The starting design is a 120-residue nanobody modelled against an ABC transporter substrate-binding protein from the Acinetobacter calcoaceticus/baumannii complex. It sits across helices and adjoining loops, using all three CDRs and part of its framework. Every structure and outcome here is computed, and none comes from an experiment.

Target sequence: AWESAICVNKVELEKRKLPIPKTWEVLTNPNYKNLIVMPNPASSGTGYLDVTAWMQIWGEKQAWDYMQALDQNISQYPHSGSKPCKRAAQGEIPIGISFGYPA

Starting nanobody: EVQLAESGGGLVEPGGSLRLSCAASGRISSIEIMGWGRQAPGKQRELVATIDTEGDTNYVDSVKGRFTISRDNAKNTVYLQMNSLKPEDTAVYYCNAVTSRSPIRFTESWGQGTQVTVSS

The two are predicted to dock like this:
Amino acid sequence: AWESAICVNKVELEKRKLPIPKTWEVLTNPNYKNLIVMPNPASSGTGYLDVTAWMQIWGEKQAWDYMQALDQNISQYPHSGSKPCKRAAQGEIPIGISFGYPA
Amino acid sequence: EVQLAESGGGLVEPGGSLRLSCAASGRISSIEIMGWGRQAPGKQRELVATIDTEGDTNYVDSVKGRFTISRDNAKNTVYLQMNSLKPEDTAVYYCNAVTSRSPIRFTESWGQGTQVTVSS
Repeated sequence: AWESAICVNKVELEKRKLPIPKTWEVLTNPNYKNLIVMPNPASSGTGYLDVTAWMQIWGEKQAWDYMQALDQNISQYPHSGSKPCKRAAQGEIPIGISFGYPA
Repeated sequence: EVQLAESGGGLVEPGGSLRLSCAASGRISSIEIMGWGRQAPGKQRELVATIDTEGDTNYVDSVKGRFTISRDNAKNTVYLQMNSLKPEDTAVYYCNAVTSRSPIRFTESWGQGTQVTVSS
């Protein structure tokens, strides 16, 4: 099955005194403003798959409501599916959204 | 406003191969992502492969290593090479195109589907 994934840099979250996000819903908390990078859903297959996975879980309306709320916290939407987690690992931002298999 | 025409489905024995094709027409200049989904009887349609304009691909784990998506930008055509087919691959396969509607929003277009049946 397909599933969206959250990549975190724990050191960067600790520096900002922010909790490790445990659910998708907490990523809409304004405390994460500009701290999340996600592949562009309209041009990256990975980003498209993220939104379609949310649609399968919550339905189309709820997925787009979530995406609209999440957008407030997204700093960049790269066209590459691999950049968000790479940037998180490198310490450029604390949170990257990716797509992968359930853990 | 995007029309998709699939072909290449059929009946094949386990371990066999099929190549699906899908030609896009209409307002094709805005297509960013093409792909294939499938729907088995009694199940929801699932995306199985995507390809973007740069050639970057994604595959669902169950087909990884067996299916290859490719794209001919000049013909606005996407292909799905399906090798080592298993009975669980039996489904209607739908071509899909994703067009940008705004910076992050998209519209999906789906074809009418082509049946793939894998049985001995």

Numbering is sequential along each chain, not by an antibody scheme. Target Y48 is the hub: binder I33, L47, T50, V98 and F106 surround it, while binder N96 and E108 hydrogen-bond to it. In CDR3, F106 also reaches target P41, A42, V51, M55 and W64, and I104 lies against target P41, M67, D71 and Y77. All substitutions are in the binder.

## Candidate 1: S102V and R105M

If built, would the S102V, R105M variant bind better than the starting design?

Prediction: Probably not; it would fall far short.

In CDR3, S102 grazes target A42 and R105 leans on target W64. The variant cannot be placed reliably on the target, so its new contacts are unknown and neither substitution can be singled out.

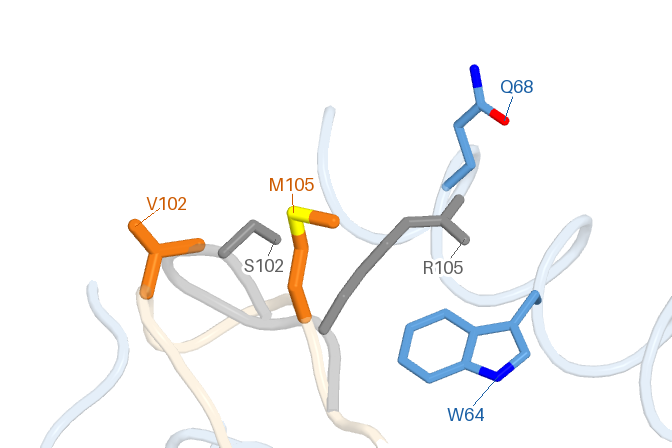
R105M and S102V laid onto the earlier pose near target W64 and Q68, with old side chains gray, new ones orange and target residues blue. Each close-up shows one of several predicted models, with close polar atoms joined by dashes; only those that persist from model to model count as bonds in the text.

## Candidate 2: E32N and R105K

Do E32N and R105K make a better or a worse binder?

Prediction: Neither; it should stay comparable.

E32, in CDR1, touches target A42 and S43. Asparagine keeps both contacts and adds a hydrogen bond to the A42 backbone, while binder V60 meets target Y101. Lysine, lacking arginine's flat guanidinium group, only brushes target W64. Gains and losses may cancel, and the starting design stays.

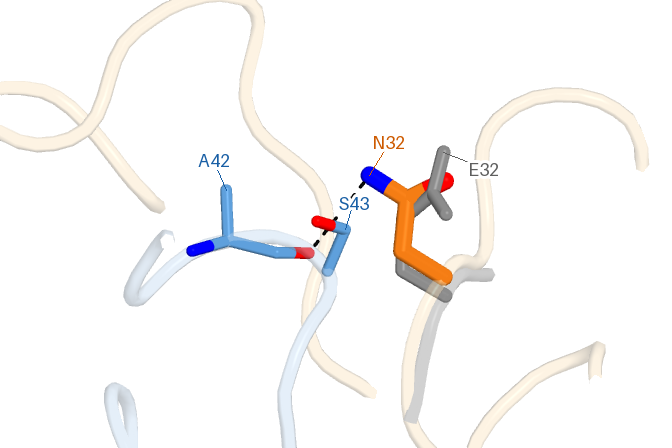
E32N beside target A42 and S43.

## Candidate 3: E32N, T99D and S100E

Are E32N, T99D and S100E likely to reinforce the interaction?

Prediction: No, they are expected to undermine it badly.

Binder E100 presses on target A42, which serine only skims, while N32 keeps just target S43 and position 99 has no steady contact either way. Despite new packing elsewhere, binder P103 loses its backbone hydrogen bond to target N40, and I104 leaves target P41. Two adjacent new acids may shift CDR3.

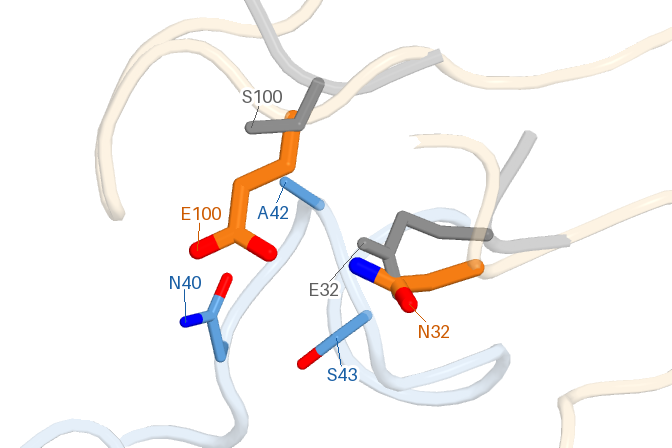
E32N and S100E with target N40, A42 and S43.

## Candidate 4: E32N, E54D and S100W

How does the E32N, E54D, S100W variant fare against the best design so far?

Prediction: It fares far worse in the modelling.

No dependable binding arrangement emerges. E54, in CDR2, has no steady contact to lose. Tryptophan may be too bulky where binder S100 approaches target A42, but its effect is not isolated.

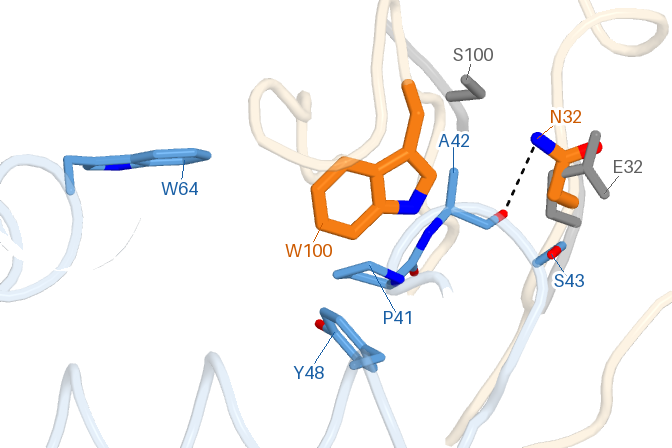
S100W and E32N with target P41, A42, S43, Y48 and W64.

## Candidate 5: D52G and I104T

Is the effect of D52G and I104T on affinity positive, negative or null?

Prediction: The computed effect is negative.

Binder T104 keeps target M67 and Y77 but gives up P41 and D71, as might be expected of a smaller, more polar side chain. In CDR2, glycine loses the light touch of D52 on target S43 and H79. Either loss could matter.

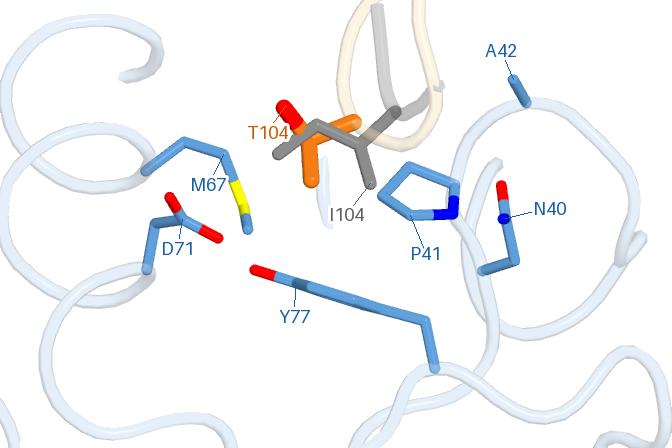
I104T among target N40, P41, A42, M67, D71 and Y77.

## Candidate 6: S100P

Would an S100P variant beat the best design so far at binding?

Prediction: Most likely, yes.

Proline rests against target A42, where serine makes only a glancing contact. Binder I33 gains target G45 and binder T50 gains target L49, though E32 lets go of target A42. The nonpolar ring plausibly suits alanine's methyl group and may also stiffen CDR3 in a useful shape. S100P is carried forward.

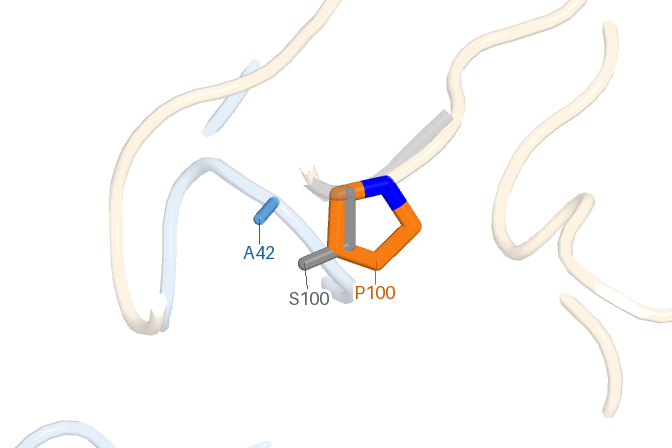
S100P beside target A42.

## Candidate 7: E32D and P100T

Is the binder better or worse with E32D and P100T?

Prediction: It is expected to be much worse.

Aspartate shortens the side chain that reaches target S43, and threonine replaces the ring lying on target A42. The variant's position is too uncertain to show what either new residue touches.

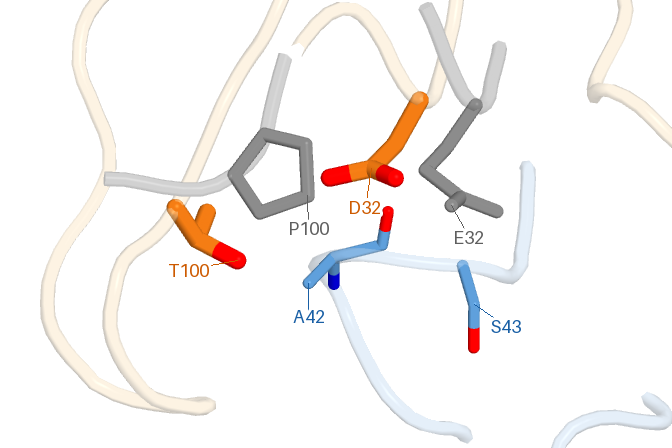
E32D and P100T with target A42 and S43.

## Candidate 8: D52E, N96T and S102D

Should D52E, N96T and S102D strengthen the interaction?

Prediction: No, they are likely to weaken it greatly.

Binder N96 hydrogen-bonds to target Y48, whereas D52 and S102 make only faint contacts. Threonine may be too short to keep that bond, but without a credible model of the complex this remains a guess.

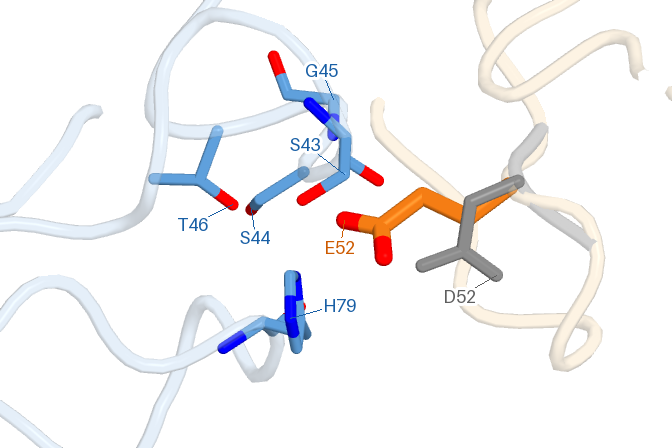
D52E laid onto the earlier pose near target S43, S44, G45, T46 and H79.

## Candidate 9: P100T

How does P100T alone compare with the best design so far?

Prediction: Its modelled binding is far poorer.

Replacing the proline on target A42 is enough to leave the nanobody without a clear placement, and could account for candidate 7 too. Since the starting design docks with serine here, losing the ring is probably only part of the cause. Threonine's branch next to the backbone may also fit badly.

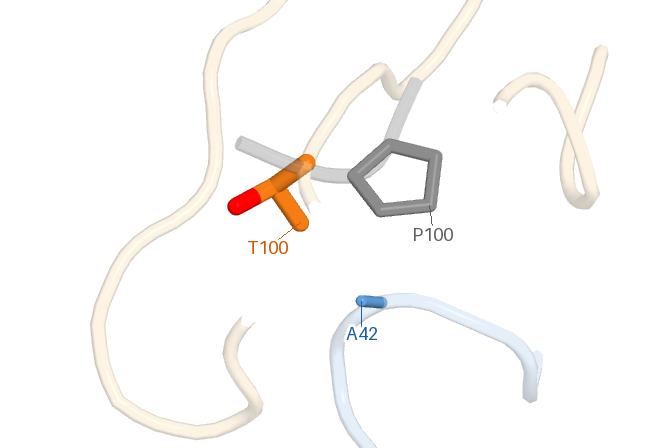
P100T beside target A42.

## Candidate 10: T50D, Y59R and R105Y

Do T50D, Y59R and R105Y raise affinity, lower it or leave it alone?

Prediction: They are computed to lower it sharply.

T50, in CDR2, sits against target Y48 and L49, where burying an acid would probably be costly. Binder Y59 brushes target W2, and R105 lies on target W64. No trustworthy complex results, so the three effects cannot be separated.

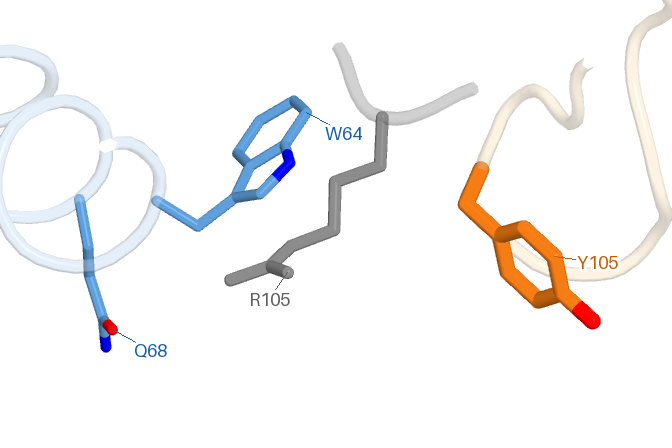
R105Y laid onto the earlier pose near target W64 and Q68.

## Candidate 11: I33V, Y59W and F106H

Would a nanobody with I33V, Y59W and F106H outdo the best design so far?

Prediction: Probably not; it would trail by a wide margin.

Its placement is unresolved. Valine trims binder I33, which spans target S43, S44, G45 and Y48, and histidine brings polarity into the largely nonpolar site of F106. Both are plausible costs, and extra bulk at binder position 59 may contribute.

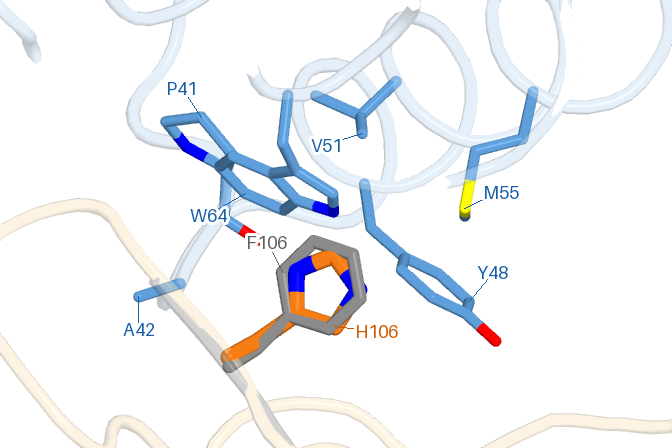
F106H among target P41, A42, Y48, V51, M55 and W64.

## Candidate 12: I33P, Y59F and P100V

Do I33P, Y59F and P100V give a better or a worse binder?

Prediction: A far worse one is expected.

Proline at binder position 33 removes a backbone NH and may distort CDR1 near target Y48. Valine at 100 is branched like threonine and may share its difficulty, while Y59F removes a hydroxyl at the interface's edge. There is no reliable structure to check these ideas against.

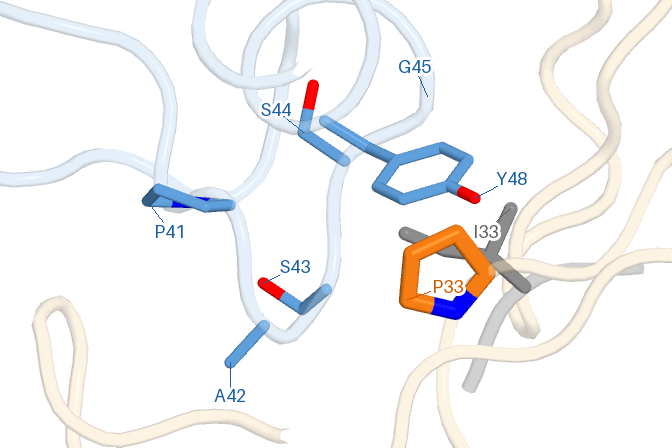
I33P with target P41, A42, S43, S44, G45 and Y48.

## Candidate 13: T50Y and P100V

Is the interaction likely to be reinforced by T50Y and P100V?

Prediction: No, it is likely to be severely undermined.

The nanobody finds no convincing fit. Tyrosine may crowd target Y48 and L49, but losing the proline on target A42 could explain the result alone, so this says little about binder position 50.

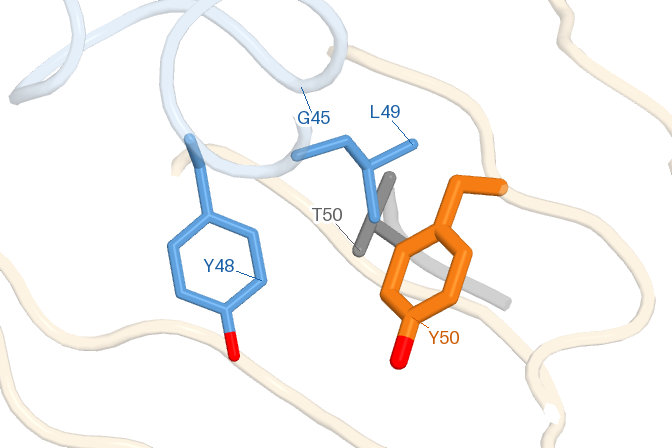
T50Y with target G45, Y48 and L49.

## Candidate 14: E32R and T50I

How does the E32R, T50I variant fare against the target?

Prediction: It is modelled to fare better than the best design so far.

Binder R32 touches target S43 as glutamate does, despite the reversed charge. I50 keeps target Y48 and L49, suitable neighbours for a nonpolar side chain, and adds G45. Binder D52 gains a hydrogen bond to the target G45 backbone, although binder N58 and N96 lose theirs to target T46 and Y48. Neither substitution can take sole credit, and both are carried forward.

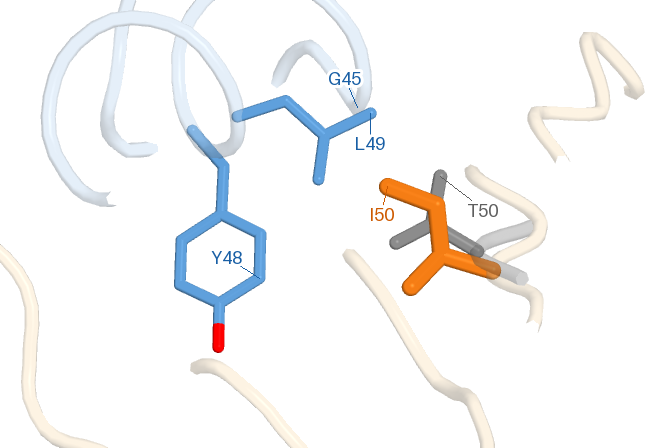
T50I with target G45, Y48 and L49.

## Candidate 15: I50T, T57I and P103T

Is the effect of I50T, T57I and P103T on affinity positive, negative or null?

Prediction: The computed effect is positive.

Binder position 50 returns to threonine and gives up target G45. Position 57 has no steady contact before or after, and T103 keeps the backbone hydrogen bond to target N40. These contacts do not explain the gain.

Elsewhere, binder D56 bonds to the target G81 backbone, N58 recovers its bond to target T46, and L47 regains target L49, while some contacts with target A1 and W2 disappear. CDR2 may have settled differently. All three substitutions are carried forward.

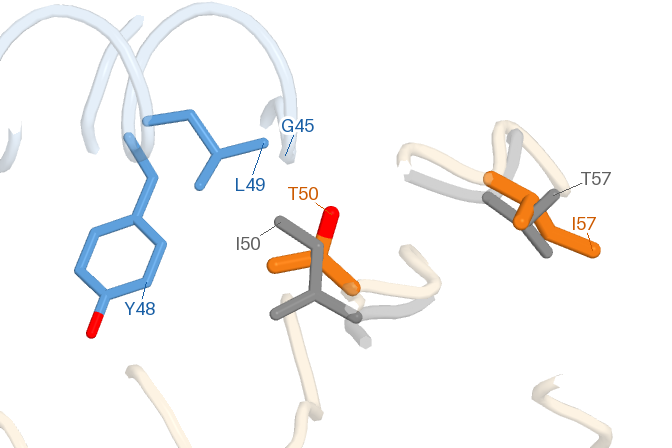
I50T and T57I with target G45, Y48 and L49.

## Candidate 16: F106D

If built, would the F106D variant beat the best design so far?

Prediction: Probably not; it would fall far behind.

Binder F106 nestles among target P41, A42, Y48, V51 and W64. With aspartate, the complex can no longer be modelled with confidence. The likely reason is that a small charged group neither fills this hydrophobic site nor tolerates burial in it.

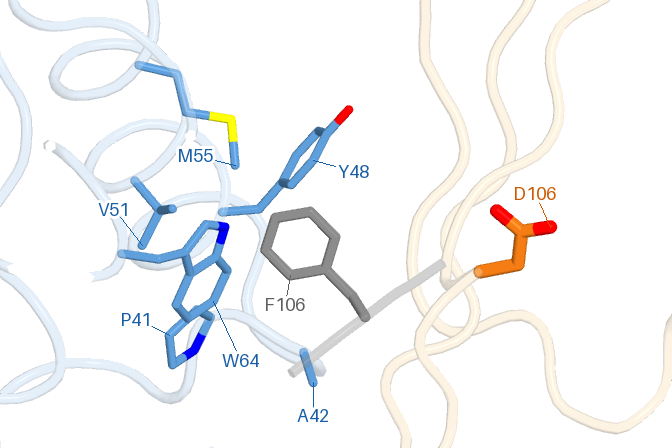
F106D laid onto the earlier pose among target P41, A42, Y48, V51, M55 and W64.

## The best design and what the target favors

Candidate 15 is the best overall. It carries E32R, T57I, S100P and P103T, and is predicted to bind far better than the start, through a confidently modelled interface.

Final sequence: EVQLAESGGGLVEPGGSLRLSCAASGRISSIRIMGWGRQAPGKQRELVATIDTEGDINYVDSVKGRFTISRDNAKNTVYLQMNSLKPEDTAVYYCNAVTPRSTIRFTESWGQGTQVTVSS

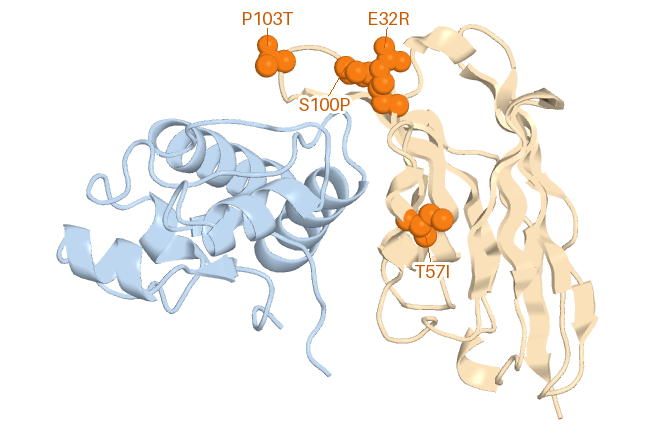
The whole final complex, with the target pale blue, the binder pale orange and side chains that differ from the start as orange spheres.

The predictions favor a binder that encloses target Y48, with I33, L47, T50 and V98 providing packing and N96 and E108 providing hydrogen bonds. The clearest preferences, each tested alone, are in CDR3: proline at 100 against target A42, and phenylalanine at 106 in the hydrophobic site lined by target Y48, V51 and W64.

Combined substitutions give weaker support for isoleucine at binder positions 33 and 104, a modest uncharged residue at 50, and arginine at 105 beside target W64, where lysine also seems tolerated. Binder position 32 accepts either charge, and 103 bonds through its backbone with either proline or threonine. Polar D52, D56 and N58 in CDR2 supply hydrogen bonds to target G45, G81 and T46, respectively.

The predictions argue most directly against threonine at binder position 100 and aspartate at 106. More tentatively, they disfavor other branched, bulky or acidic residues at 100, an acid at 50, and smaller or more polar side chains at 33, 104 and 106.